# A minibinder for Collinsella acylphosphatase

The target was acylphosphatase from Collinsella.

Target sequence: MGIFERMMEHARQFERESGIPEEDVERSGRISPCEAELISKLSSTEGAVRLALLFSGSVQGVGFRWTNQELARDRNLTGWVRNLPDGTVDMETQGAAKSVAAHLERLHAYYRRFGSRIWLESFDELPRVEGESDFEVRF

Starting binder: NKLEKLKKFFLSLLEKMKKNSPFRRTYRRARRRVRRFFRRARRARRRHNNDDDDDLHDIEQHVLNIILPALLEARRRAR

A model of the two together, with the target as the first chain:
């Protein structure tokens, strides 16, 4: 199957899945307990944070780094994301706590449709950095 | 030039979808988003001297998983 056929099949599949009622969706896209803890903390946090995040699951070869960059830039989050050799992805993100929570929610909304599991393994709060203005994809 | 070919493929796909749709503003926004994304991807790949085909697949998946679904959602909401 060539690149063109794969792309057209993905577009057709997306159109079909966009019509699926929410109540009929099997809830296989659960977030990790670690992520639930993080979201709870972010919801009660005022102002900006910097976080180190480690993701596992279906996170490489699915556009995850580029998706995180675009979603982060849309919400004025700065930092970076990279693939690790063991198949995981680590990233650092800095910005408003509520924007980080919204970023995670939107990320899951996109990948849940494809049955891709995005699993937050760990988070750590870091000292904020000054002068960081972009969210970079690292290699 | 594989990155440029991939960009042109998606812009052509969007043009085809636009021809059969009254949502011209929505498609114009999607085309700008695709062009901006490929510009950023090209810059990042050049900065790191990256020519890897695995990264091209990852770029392709971002368009398929994020940009196209957002276009279709925006089209649905514009009704």
């Amino acid at each position: 199957m060539g690149i063109f056929e794969r792309m057209m099949e993905h577009a057709r599949q997306f159109e079909r899945e966009s019509g699926i009622p929410e109540e009929d969706v099997e809830r296989s896209g659960r977030i990790s307990p670690c992520e639930a803890e993080l979201i709870s903390k972010l919801s009660s946090t005022e102002g900006a944070v910097r976080l180190a995040l480690l993701f596992s699951g279906s996170v490489q070869g699915v556009g995850f780094r580029w998706t995180n960059q675009e979603l982060a830039r849309d919400r004025n989050l700065t930092g970076w994301v990279r693939n690790l050799p063991d198949g995981t992805v680590d990233m650092e993100t800095q910005g408003a706590a509520k924007s980080v929570a919204a970023h995670l929610e939107r990320l899951h909304a996109y990948y849940r449709r494809f049955g891709s599991r995005i699993w937050l393994e760990s988070f750590d709060e870091l000292p904020r950095v000054e002068g960081e203005s972009d969210f970079e994809v690292r290699f | 030039n594989k990155l440029e070919k991939l960009k042109k493929f998606f812009l052509s796909l969007l043009e085809k979808m636009k021809k059969n749709s009254p949502f011209r503003r929505t498609y114009r926004r999607a085309r700008r988003r695709v062009r901006r994304f490929f510009r950023r991807a090209r810059r990042a790949r050049r900065r790191h001297n990256n020519d890897d085909d695995d990264d091209l697949h990852d770029i392709e998946q971002h368009v398929l998983n994020i940009i196209l679904p957002a276009l279709l959602e925006a089209r649905r909401r514009a009704r």

All structures and binding outcomes described here were computed predictions, not measurements.

## The target's N-terminal helix and C-terminal tail

Trial 1 made four binder changes: P22V, R45Q, I67M and P69L. In helix 2, P22 had no steady partner and R45 grazed target F139; in helix 3, I67 grazed target E70 and P69 rested on target F14. Swapped into the starting design, the changes boosted predicted binding, and this version became the incumbent, the best design so far. M67 reached target M7, while L69 met target Y110, R113 and F114. Leucine plausibly added hydrophobic contact and relieved a proline's strain on the helix, though its share was not isolated.

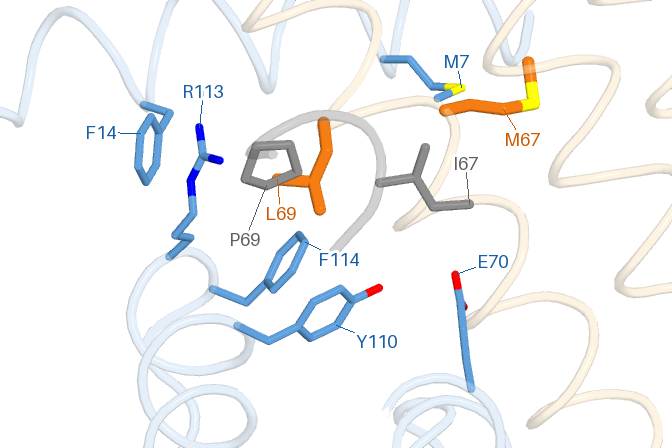
P69L and I67M (old side chains gray, new orange) with target M7, F14, E70, Y110 and F114 (blue). Only one of the repeated predictions is pictured each time, with dashes for its possible hydrogen bonds; a bond that most other predictions lack is treated as absent in the text.

Trial 2 paired D51L, at a loop residue without steady contact, with L64I, which lay against target I3 and M7. The model marked this as probably a better binder, and both changes were kept. I64 retained the same partners and L51 settled on target F139, suggesting a benefit from covering that aromatic ring.

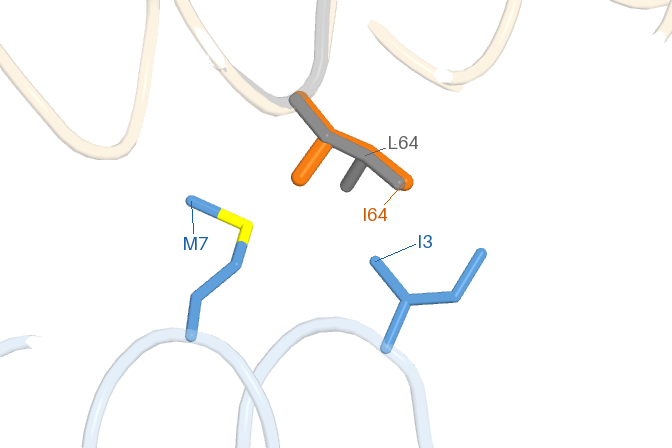
L64I beside target I3 and M7.

Trial 3 combined A41I, R43M, L71F and R75K. A41 touched target W66, R43 lay near target R73, L71 met target M8 and A11, and R75 paired with target E15. When these entered the binder, predicted affinity fell, and the incumbent stayed. I41, F71 and K75 kept their partners, but binder A44 lost target W66, perhaps because of the added bulk at position 41.

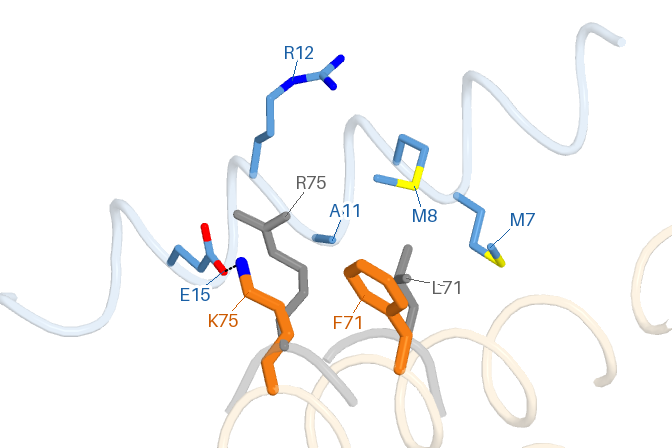
R75K and L71F with target M8, A11 and E15.

Trial 4 tried F23L, at a residue with no steady partner, and L68I, which touched target M7, H10, A11 and F114. With these, the binder was expected to bind about as tightly, and neither was adopted. I68 lost target A11 but kept the rest, so either isomer seemed to fit.

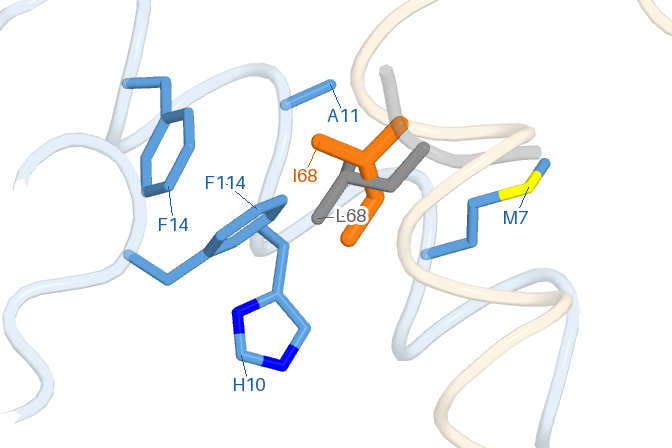
L68I among target M7, H10, A11 and F114.

## Around target R65 and W66

Trial 5 introduced R43D, near the like charge of target R73, and D55A, whose aspartate formed a salt bridge with target R65 and touched target F139. Swapped into the incumbent, the pair greatly impaired predicted binding and was dropped. D43 found no partner, and A55 kept only the F139 contact. The missing salt bridge was a likely cause, although aspartate at 43 might also have weakened helix 2.

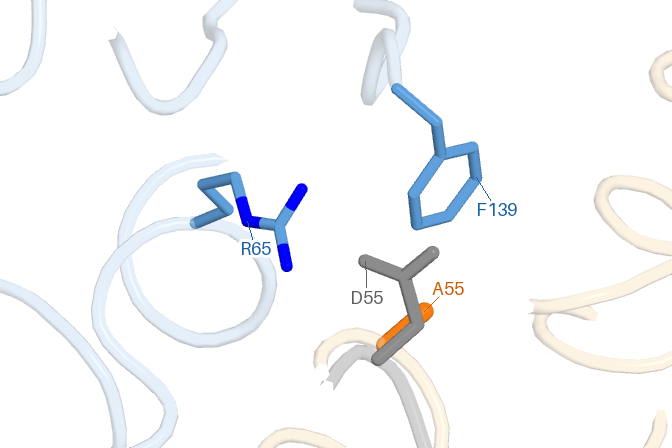
D55A with target R65 and F139.

Trial 6 made F37I and E60G. F37 leaned on target W66, while E60 only brushed target I3. The prediction was a much worse binder, which was set aside. Neither new residue held a steady contact. Isoleucine probably could not replace the ring against tryptophan, and glycine may have loosened helix 3.

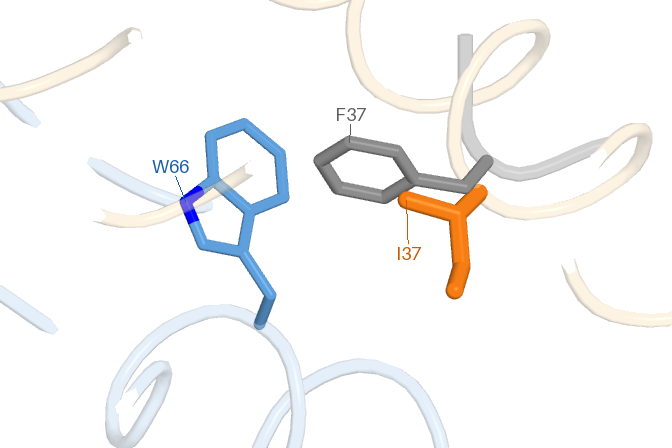
F37I beside target W66.

## Along binder helix 3

Trial 7 brought L13E, L68I, L72A and R75L. L13 touched target F4, L68 the patch around target H10, L72 target A11 and F14, and R75 target E15. When these went in, predicted affinity rose, and all four were carried forward. E13 met target I3, I68 exchanged target A11 for F14, A72 added target E15, and L75 covered target M8, A11 and R12. A small residue at 72 with leucine a turn away may have let the helices fit more closely.

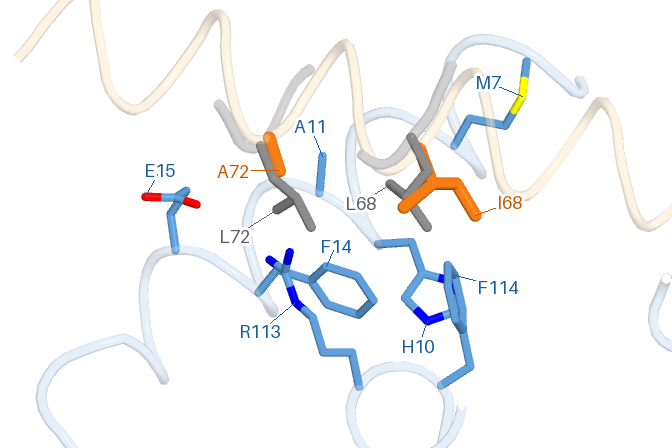
L68I and L72A with target H10, A11, F14 and E15.

Trial 8 combined E13Q, A41F, H62N and I66R. E13 touched target I3, A41 touched target W66, H62 lay on target G63 and W66 and hydrogen-bonded to T67, and I66 grazed target Y110. With these, the binder was expected to bind far less tightly, and the incumbent stood. No reliable complex emerged, so contacts could not explain the loss; bulk at 41 and charge at 66 were possibilities.

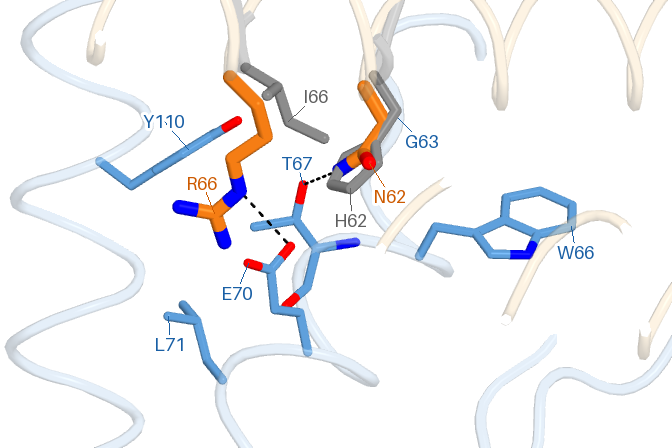
H62N and I66R with target G63, W66, T67 and Y110.

Trial 9 made A41I, H48V, M67D and L71R. A41 touched target W66, H48 target F139, M67 target M7, and L71 target F4, M7 and M8. Placed in the incumbent, the set severely impaired modelled binding and was discarded. I41 and V48 kept their partners, D67 had none, and R71 turned to target E15. That salt bridge apparently could not repay the loss of hydrophobic cover.

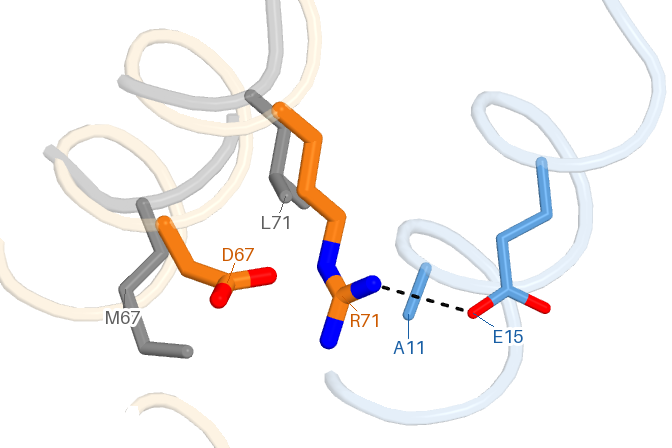
L71R and M67D with target A11 and E15, the old binder laid onto the new pose.

## The target's G61–G63 loop and the F14 patch

Trial 10 paired F9V with D58G. F9 touched target I3, while D58 hydrogen-bonded to the backbone of target G61, V62 and G63 and formed a salt bridge with R65. This was predicted to be a far worse binder and was not kept. Both new residues merely skimmed the target. Backbone amides beside an arginine make a natural anion site, and emptying it was probably costly.

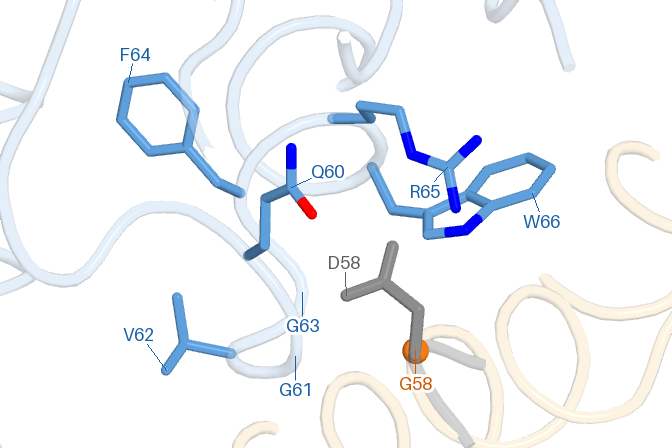
D58G with target G61, V62, G63 and R65.

Trial 11 tried M17A, D55E, I59H and I68F. M17 touched target F4, D55 target R65 and F139, I59 target W66, and I68 target M7, H10, F14 and F114. When these were introduced, computed affinity fell steeply, leaving the incumbent in place. The binder shifted: A17 lost its contact and F68 traded target M7 for A11, while E55 and H59 kept their partners. The ring at 68 may have been too large for the original fit.

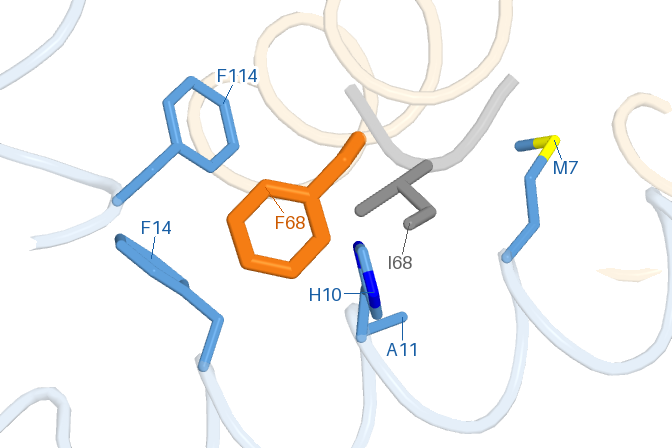
I68F among target M7, H10, A11, F14 and F114.

Trial 12 combined R33A, D58E, I64F and R76N. R33 and R76 formed salt bridges with target E70 and E15 respectively, D58 held the target loop, and I64 touched target I3 and M7. With these, much weaker binding was expected, and none was retained. F64 kept its partners, but the bridges from 33 and 76 vanished. E58 still paired with target R65, yet its backbone bonds moved to target G63, F64 and R65, hinting that length mattered as well as charge.

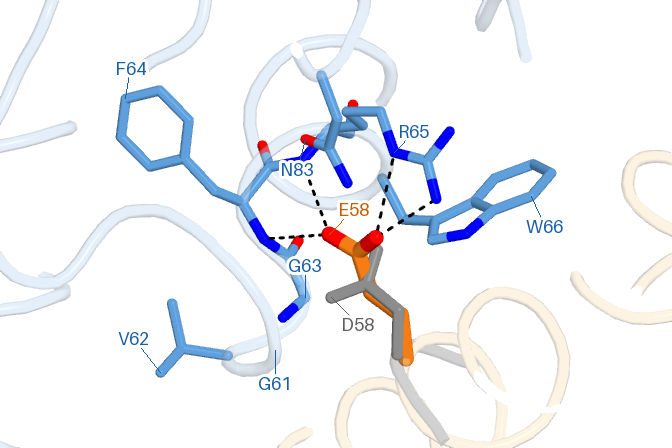
D58E with target G61 through W66.

Trial 13 made R33S, D58A, I68V and L69P. R33 paired with target E70, D58 bound the target loop, and I68 and L69 shared target F14 and F114. Swapped into the incumbent, the changes sharply impaired predicted binding and were rejected. The binder could not be placed with confidence, leaving the lost carboxylate and the helix-straining proline as unconfirmed explanations.

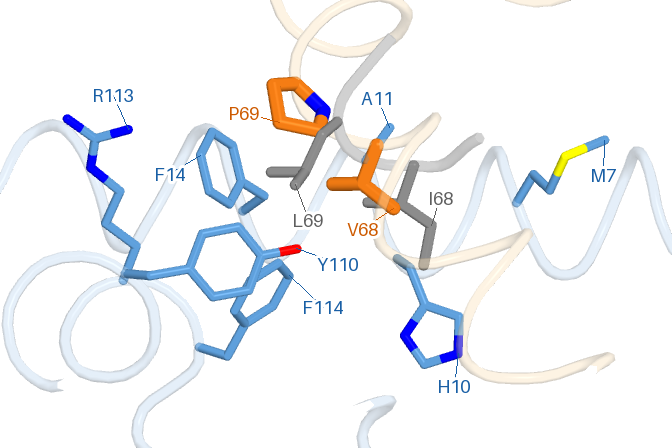
I68V and L69P with target H10, F14, Y110 and F114.

Trial 14 joined E13I, at a contact with target I3, to A72K, which sat against target A11, F14 and E15. The model judged this probably a worse binder, so the incumbent remained. I13 moved to target F4 and M7, and K72 hydrogen-bonded to the backbone of target R113. Binder I68 lost target F14, possibly because lysine crowded the patch.

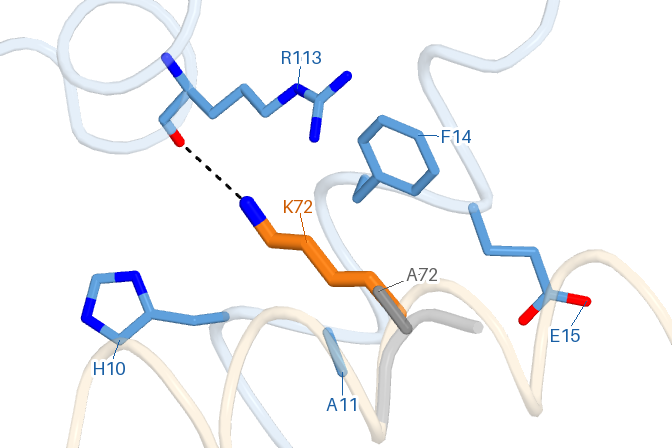
A72K with target A11, F14, E15 and R113.

## The target's W66 face and M7 patch

Trial 15 introduced R40E, L51M, I59V and H62N. R40 lay against target R73, L51 against target F139 and I59 against target W66, while H62 hydrogen-bonded to target T67. When these entered the binder, predicted affinity roughly held, and the incumbent was kept. M51 and V59 retained their partners, E40 gained a salt bridge with target R73, and N62 lost target T67. The gain and loss may have cancelled, or both may have been minor.

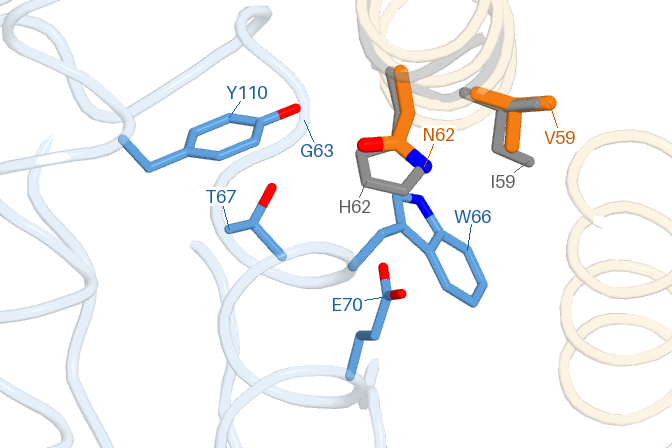
H62N and I59V with target G63, W66 and T67.

Trial 16 paired H57R, at a contact with target G61, with L71M, which covered target F4, M7 and M8. With these, the binder was expected to bind about as tightly, and neither was adopted. R57 had no steady partner, while M71 preserved leucine's contacts, suggesting that another aliphatic side chain could serve there.

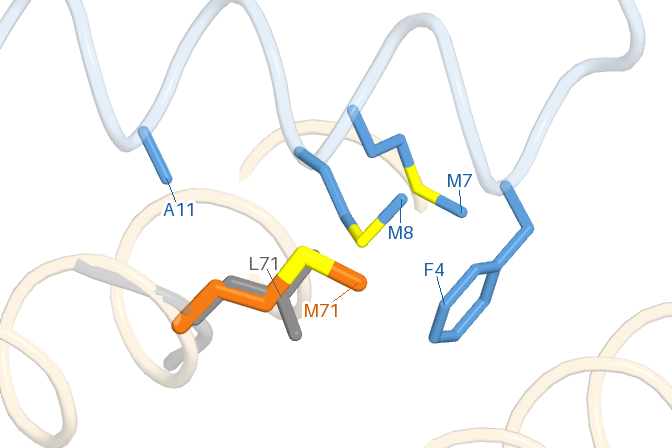
L71M with target F4, M7 and M8.

Trial 17 made D55E and M67V. D55 engaged target R65 and F139, and M67 touched target M7. Swapped in, the pair left predicted binding essentially unaltered, and the incumbent stayed. Both replacements kept those contacts. Position 55 thus seemed to accept either acid, making D55E an unlikely sole cause of the loss in trial 11.

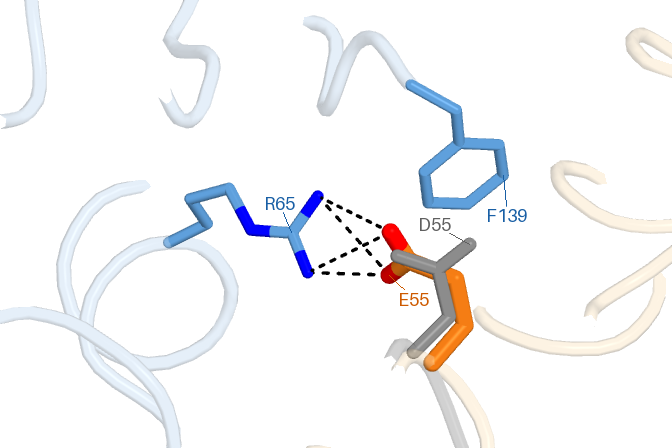
D55E with target R65 and F139.

Trial 18 combined A41L, A44E, L51Y and D58Q. Both alanines touched target W66, A44 and L51 touched target F139, and D58 held the target loop and R65. The prediction was a far worse binder, which was discarded. There was no dependable complex to explain why, but neutralizing position 58 and crowding the tryptophan were both plausible causes.

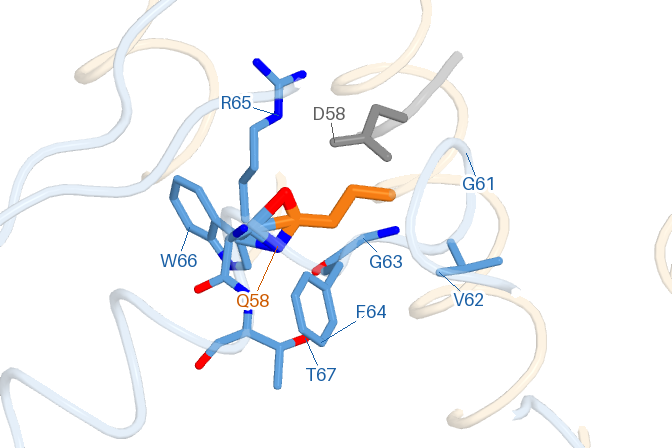
D58Q with target G61 through T67.

## What this target wants from a binder

The best design came from trial 7 and also carried the changes of trials 1 and 2. It was predicted to bind far better than the start, with a confidently modelled interface.

Final binder: NKLEKLKKFFLSELEKMKKNSVFRRTYRRARRRVRRFFRRARRAQRRHNNLDDDDLHDIEQHVINIMILALAEALRRAR

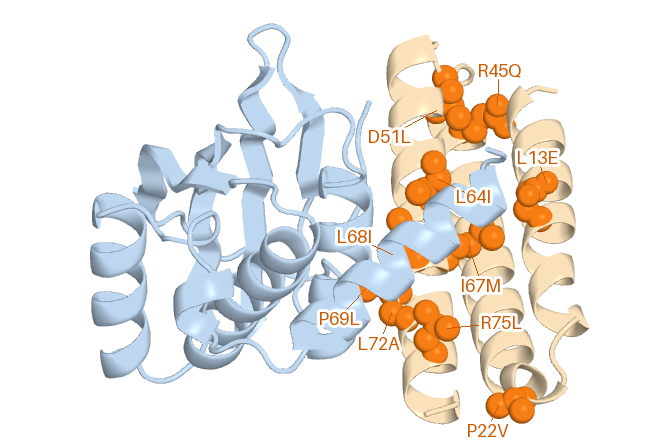
The final complex, with the target pale blue, the binder pale orange and side chains that differ from the start as orange spheres.

The predictions favored aspartate at binder position 58, facing the target's G61–G63 backbone and R65. Every replacement accompanied a large predicted loss, although none was tested alone. They also favored a second acid at 55, either aspartate or glutamate.

Elsewhere they mostly favored hydrophobic side chains of fitting size. Aliphatic residues at binder 64, 67, 68, 71 and 75, with alanine at 72, covered the target's N-terminal helix, and binder L69 lay against target F14, Y110 and F114. Phenylalanine at 37 and alanines at 41 and 44 suited target W66, while leucine or methionine at 51 suited target F139.

The changes to avoid, all inferred from combinations, were enlarging binder A41, placing aromatics at 64, 68 or 71, adding charge at 66, 67, 71 or 72, removing the salt bridge from R33 to target E70, and putting glycine or proline into helix 3.